# Interface mutations in a minibinder against GcvH

The starting design is a 66-residue minibinder that lays its second and third helices against strands and loops of its target, the glycine cleavage system protein GcvH from a Gammaproteobacteria bacterium. All structures, and every gain, loss or neutral effect, are computational estimates rather than measurements.

Target sequence: MGIVKGCELPEDLYYHVDGNVWARLREDGSLDIGMTAYACSLAGQIVSFTPRKIGKTVRQDKSCGTVESGKWVGPVKAPVSGDIVAINEDVVADPGLINRDPYGAGWVVRMQPSSWETDRDSLLTGDAALAAFAARMEADGFGGC

Starting design: ESFEEYMEREVEQLIAMTDDEDDIEMLEDFRQKFKRKIAEADPREERYYRRQFLDFMRDFADRDNQ

The predicted pose of the binder on its target:
Amino acid sequence: MGIVKGCELPEDLYYHVDGNVWARLREDGSLDIGMTAYACSLAGQIVSFTPRKIGKTVRQDKSCGTVESGKWVGPVKAPVSGDIVAINEDVVADPGLINRDPYGAGWVVRMQPSSWETDRDSLLTGDAALAAFAARMEADGFGGC
Amino acid sequence: ESFEEYMEREVEQLIAMTDDEDDIEMLEDFRQKFKRKIAEADPREERYYRRQFLDFMRDFADRDNQ
Repeated sequence: MGIVKGCELPEDLYYHVDGNVWARLREDGSLDIGMTAYACSLAGQIVSFTPRKIGKTVRQDKSCGTVESGKWVGPVKAPVSGDIVAINEDVVADPGLINRDPYGAGWVVRMQPSSWETDRDSLLTGDAALAAFAARMEADGFGGC
Repeated sequence: ESFEEYMEREVEQLIAMTDDEDDIEMLEDFRQKFKRKIAEADPREERYYRRQFLDFMRDFADRDNQ
């Protein structure tokens, strides 16, 4: 388990650092998508998540769903181009799962990537991801989780 | 024209140009959530929400999305 400024960042995930989202590659080639613990710290308590519909094609960096917290409304940016193939209905019913278990029960949508090998090269994992998040946290003036 | 009136006009124009029902629903959802934030915002928060709105609209209006 990686930790940067007290924020958990599992080293075995793919990260879109600028979008502050993670992706977990599944055995079937699809990706579970979620918000990082850092994203949750910035947003505060999440009160709603409204996903895009199953079957929607989403380009990399575009919204795969909308998150609302007490002080923020914004997209979960797709880390890859692809199709929405599943929605976490537990999160839709209980958005606070994103805060409580961001890397487990708090996943938000599942995507089937259309160009995984190309889009994967834009993502970071392991020590490179941790270093990039440390740099982003410093640039953001973030004090820690 | 208030910022809320501007926001509603811009979103309505974008919806009128959009034929994907899921995109329309996302725009409507964003508008409703954002309207609540603006209604309760102080002047500093309003500047923050204004910037978020402009970023969202720019990102959505990219032709590759439509």

Residues belong to the binder unless labelled as the target's. Around the start of helix 2, Asp20, Asp22, Asp23 and Glu25 face a basic patch formed by target Arg52, Lys53 and Lys56. Further along, Phe30, Lys33, Phe34 and Lys37 gather around target Val73, while Arg36 and Lys37 pair with target Glu68. Helix 3 reaches target Lys71 and Lys62.

## 1. D29E and Y49V

Asp29 in helix 2 rests on target Thr50, and Tyr49 in helix 3 lies against target Lys71, hydrogen bonding to its backbone. With both mutated, the variant ranks far worse than the starting design. No reliable binding pose emerges. Losing the tyrosine's reach and hydroxyl is a plausible cause, but the longer side chain at position 29 may also contribute.

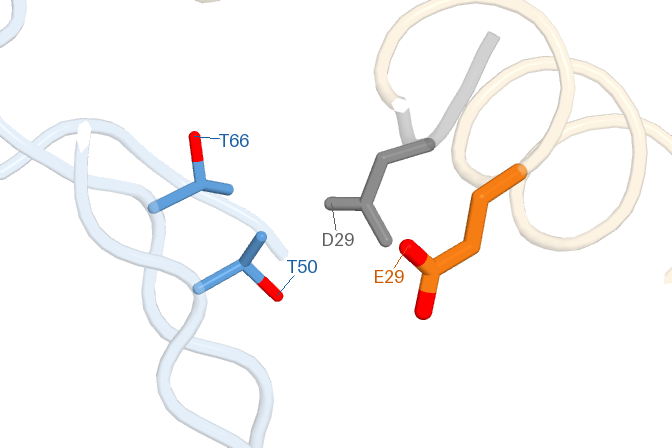
D29E beside target Thr50 and Thr66, with the old side chain in gray, the new one in orange and target residues in blue. Each close-up shows one of several predicted models, with close polar atoms joined by dashes; a bond that most other predictions lack is treated as absent in the text.

## 2. K37P

Lys37 in helix 2 forms a salt bridge with target Glu68, contacts target Val73 and hydrogen bonds to the backbone of target Ser69 and Gly70. Proline is predicted to be severely damaging. The binder can no longer be placed with confidence, probably because proline both removes the charged group and distorts the helix.

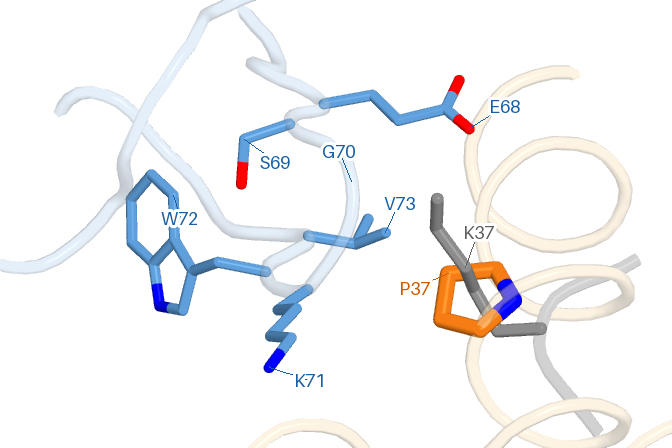
K37P with the target stretch from Glu68 to Val73.

## 3. K33R and D64V

Lys33 hydrogen bonds to target Thr50 and leans on target Glu68 and Val73, while Asp64, in the C-terminal loop, only grazes target Arg59. The predicted effect is strongly negative, and the starting design remains the current lead. With no dependable pose, contacts cannot show which mutation is responsible.

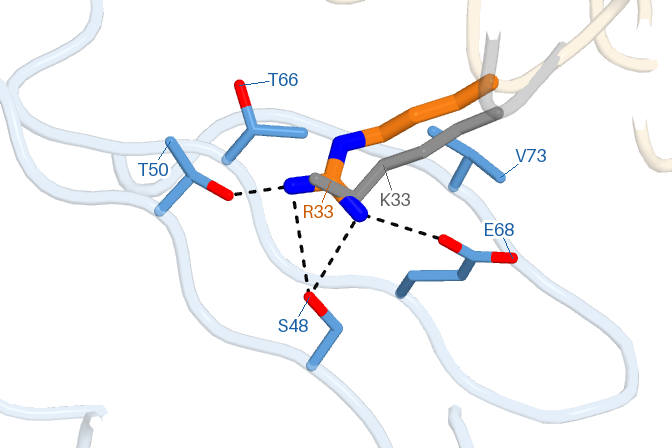
K33R near target Thr50, Glu68 and Val73.

## 4. F30V and R63E

Phe30 in helix 2 sits against target Val73, and Arg63 in the C-terminal loop has no stable partner on the target. The modelled interface improves, and both mutations are carried forward.

Glu63 forms a salt bridge with target Lys62, and Val30 just brushes target Thr66. Lys33 and Phe56 now also pack against target Thr66, and Phe56 gains target Gly74. The charge reversal may suit the nearby lysine, and the smaller valine may let its neighbours settle closer, but neither effect is isolated.

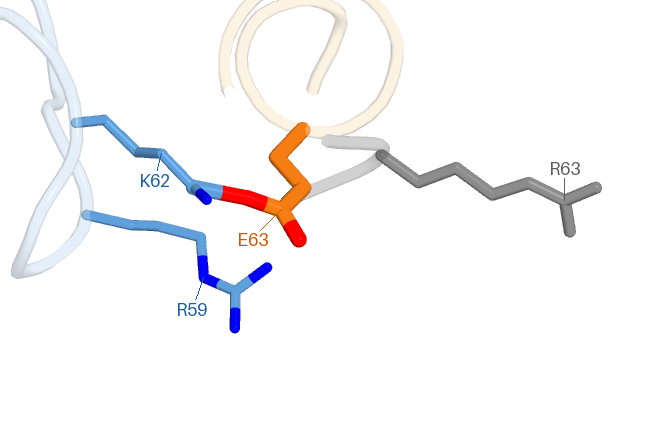
R63E near target Arg59 and Lys62, with the old binder laid onto the new pose.

## 5. D22N and E63K

Asp22 pairs with target Arg52, hydrogen bonds to the backbone of target Lys53 and touches target Lys56, while Glu63 pairs with target Lys62. This variant is inferior by the score to the current lead. Asn22 still makes hydrogen bonds, but neither position keeps its salt bridge, and Lys63 only skims target Arg59. Removing negative charge opposite basic residues is the likely cost.

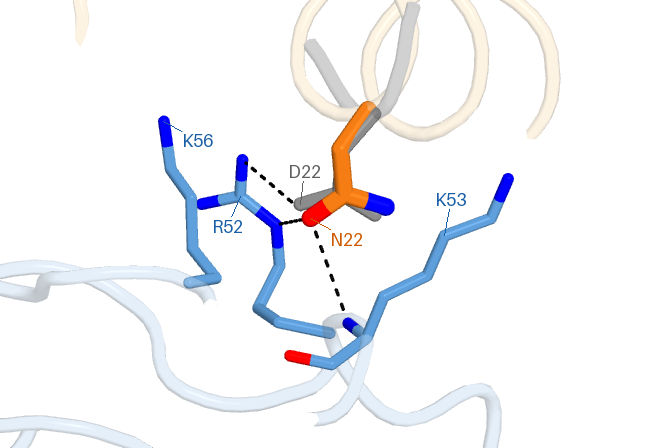
D22N among target Arg52, Lys53 and Lys56.

## 6. F56Y

Phe56 in helix 3 covers target Thr66, Gly74 and Pro75. Tyrosine is predicted to be advantageous, and the variant becomes the current lead. The ring keeps its packing, and Tyr56 adds hydrogen bonds to target Ser63 and Thr66. Since the residues differ only by a hydroxyl, the gain probably comes from satisfying polar groups at the edge of an existing contact.

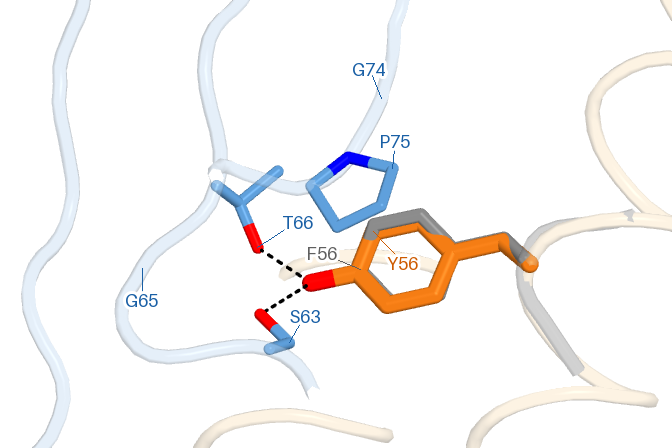
F56Y against target Ser63, Thr66, Gly74 and Pro75.

## 7. R36N and Y48V

Arg36 in helix 2 makes a salt bridge with target Glu68, and Tyr48 in helix 3 has marginal contact with target Lys71 and Trp72. The variant ranks better and replaces the current lead. Neither new residue engages the target steadily, so the contacts do not explain the gain. The Arg36 salt bridge appears dispensable, perhaps because Lys37 pairs with the same glutamate.

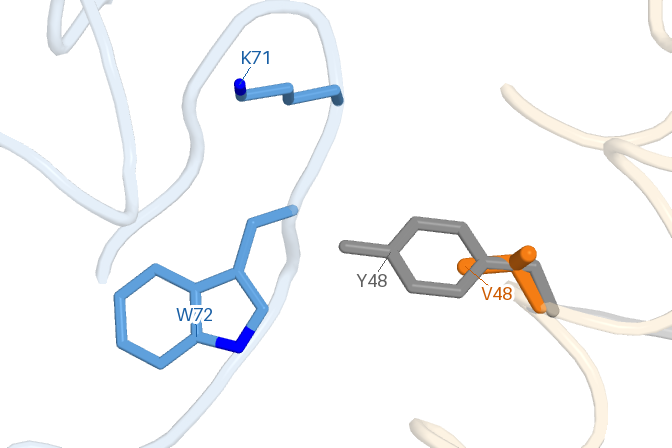
Y48V beside target Lys71 and Trp72.

## 8. D29T and Y56K

Asp29 touches target Thr50, while Tyr56 hydrogen bonds to target Ser63 and Thr66 and lies over target Gly74 and Pro75. The modelled interface deteriorates sharply.

Thr29 keeps its contact, and Lys56 retains the hydrogen bonds and most of the packing. Elsewhere, Lys33 and Glu45 gain salt bridges, but Asp59 and Asp62 lose theirs to target Lys77 and Lys62. A flexible cation may be a poor substitute for a ring near these lysines, although D29T could share the blame.

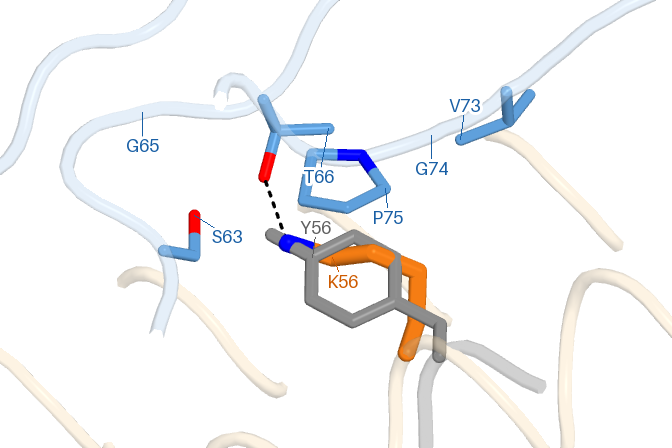
Y56K with target Ser63, Thr66, Gly74 and Pro75.

## 9. Q52R

Gln52 in helix 3 hydrogen bonds to the backbone of target Lys71 and Val73 and rests on target Trp72. The predicted effect of arginine is negative. Arg52 keeps only the tryptophan contact, and Asp29 and Tyr56 lose some packing. New interactions of Glu45 and Tyr49 with target Lys71 do not compensate. The shorter, neutral amide seems to fit this stretch of backbone better.

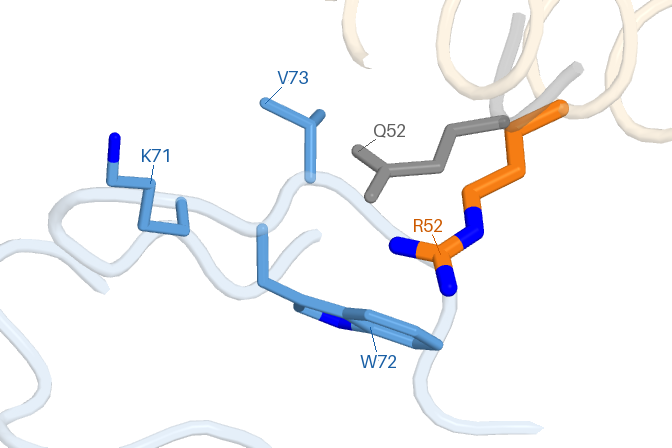
Q52R next to target Lys71, Trp72 and Val73.

## 10. K33R

In the current lead, Lys33 hydrogen bonds to target Thr50 and contacts target Thr66, Glu68 and Val73. Arginine is predicted to be tolerated, with no gain, and is not kept. It adds a hydrogen bond to target Ser48 and a salt bridge with target Glu68, perhaps offset by lost packing here and at Asp29. This points to D64V, or the earlier sequence background, as the source of the damage in variant 3.

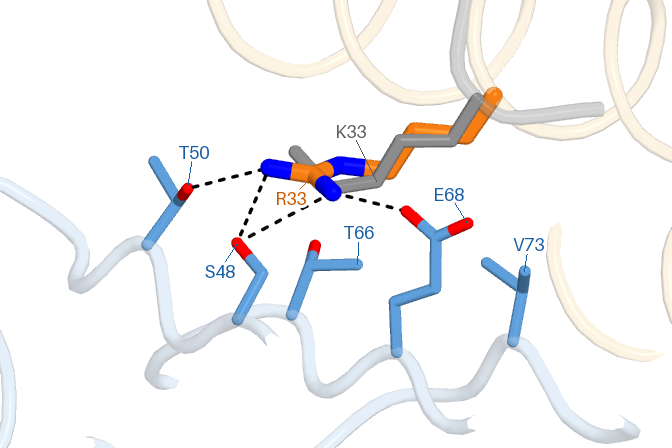
K33R among target Ser48, Thr50, Thr66, Glu68 and Val73.

## 11. M26F and K33R

Met26 in helix 2 lies against target Arg52, and Lys33 spans target Thr50, Thr66, Glu68 and Val73. The variant ranks about level with the current lead, which stays. Phe26 extends its contact to target Ser63 and Arg33 behaves as before, but Asp29 loses its packing and Asp62 its salt bridge. Gains and losses may cancel.

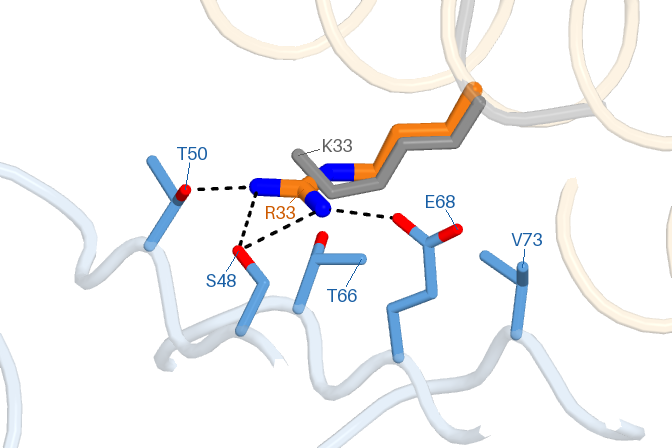
K33R facing target Ser48, Thr50, Glu68 and Val73.

## 12. D23W

Asp23, early in helix 2, forms salt bridges with target Arg52 and Lys56. With tryptophan here, the design ranks worse. The ring leans on target Arg52, but the salt bridges disappear, as does the contact between Asp29 and target Thr50. Bulk apparently cannot replace complementary charge at this patch.

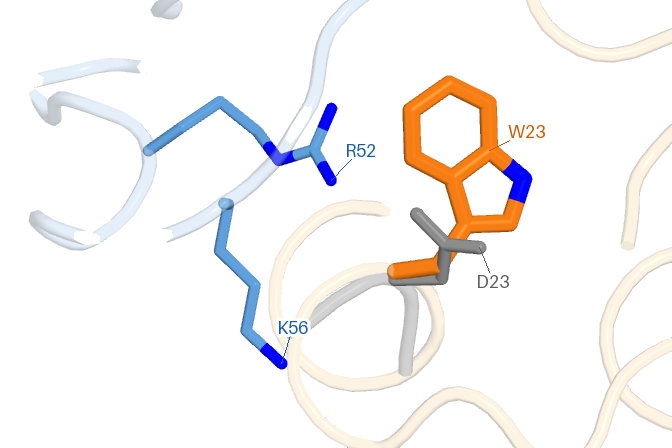
D23W beside target Arg52 and Lys56.

## 13. R31K and D62S

Arg31 in helix 2 makes no lasting target contact, whereas Asp62 in the C-terminal loop pairs with target Lys62. The predicted effect is neutral, and neither mutation is retained. Lys31 stays out of the interface. The backbones of Ser62 and Phe60 hydrogen bond to target Lys62, possibly making up for the salt bridge and for contacts lost by Asp29, Gln52 and Tyr56.

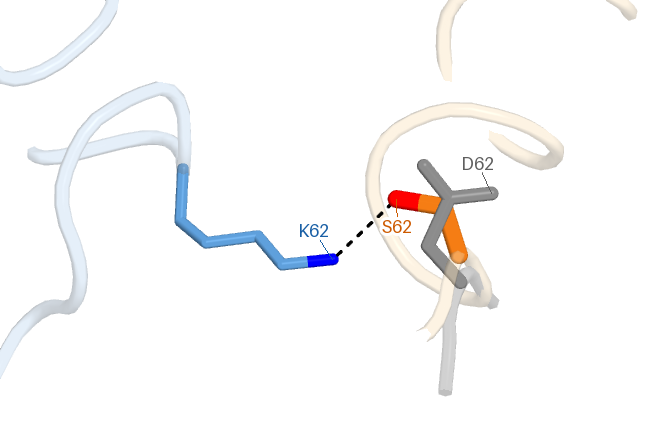
D62S with target Lys62.

## 14. D59V and D62E

Asp59 in helix 3 pairs with target Lys77, and its backbone hydrogen bonds to target Lys62, the partner of Asp62. By the score, the variant is comparable to the current lead and does not displace it. Glu62 has no steady contact, but Val59 meets target Pro75 and forms a main-chain hydrogen bond with target Ser63, while the Arg58 backbone picks up target Lys62. These contacts may stand in for the lost salt bridges.

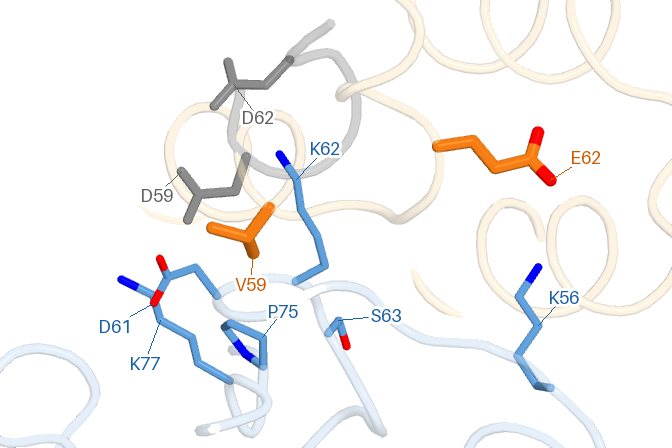
D59V and D62E near target Lys62, Ser63, Pro75 and Lys77.

## 15. D19E

Asp19, in the loop before helix 2, has no consistent contact with the target. The ranking is essentially unchanged, and the current lead stands. Glu19 finds no partner either, so a change that preserves charge presumably has little to act on.

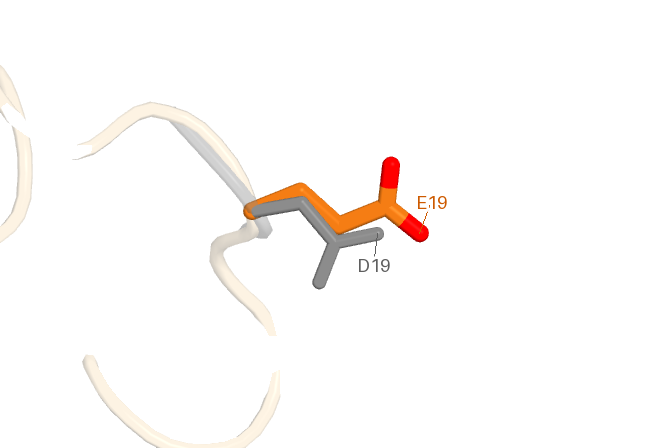
D19E, with no target residue close enough to be drawn.

## 16. E25S and D62P

Glu25 in helix 2 and Asp62 form salt bridges with target Lys53 and Lys62, respectively. The mutations are predicted to be tolerated but bring no advantage and are not kept. Neither new residue holds a target contact. Met26 gains target Thr50, and Asp59 trades its salt bridge for a hydrogen bond to the backbone of target Ser63. The lost ion pairs may be too exposed to contribute much.

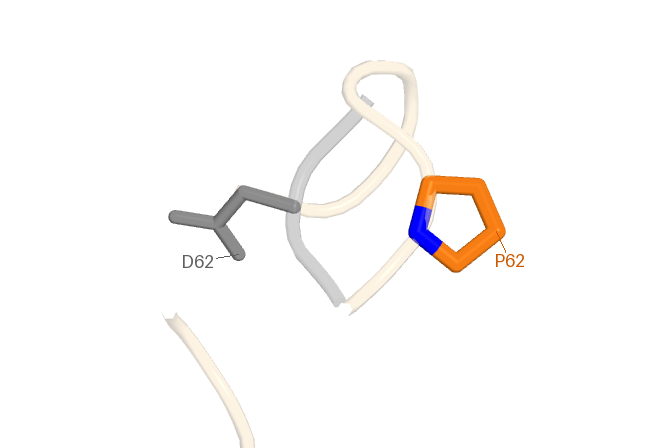
D62P, with the old binder laid onto the new pose and no target residue close enough to be drawn.

## The final design and what the target favors

The best design is variant 7, which carries F30V, R36N, Y48V, F56Y and R63E. It ranks far better than the starting design, and its interface is predicted with confidence.

Final design: ESFEEYMEREVEQLIAMTDDEDDIEMLEDVRQKFKNKIAEADPREERVYRRQFLDYMRDFADEDNQ

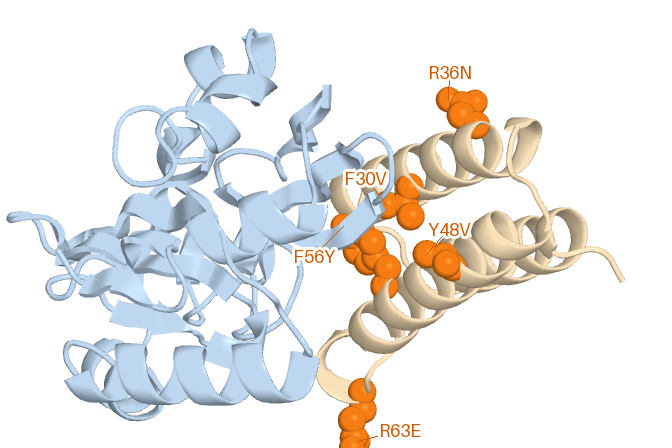
The final complex, with the target in pale blue, the binder in pale orange and side chains that differ from the start as orange spheres.

The predictions favor acidic side chains at binder positions 22 and 23, opposite target Arg52 and Lys56, with the more direct evidence at 23. Further along helix 2, they favor keeping Lys37, which links target Glu68 to the adjacent backbone, and accept lysine or arginine at 33 in the final background. On helix 3, they prefer glutamine to arginine at 52, facing the backbone of target Lys71 and Val73. Tyrosine at 56 is the one isolated gain, combining ring packing over target Gly74 and Pro75 with hydrogen bonds to target Ser63 and Thr66.

Not every salt bridge appears necessary: variants lacking those of Glu25, Arg36, Asp59 or Asp62 can rank as well or better, and Glu63 is no longer among the steady contacts in the final model. The predictions disfavor proline at 37 within helix 2 and tryptophan in place of Asp23. Less certainly, because each comes with a second mutation, they also argue against lysine at 56 or 63, valine at 49 or 64, and glutamate or threonine at 29.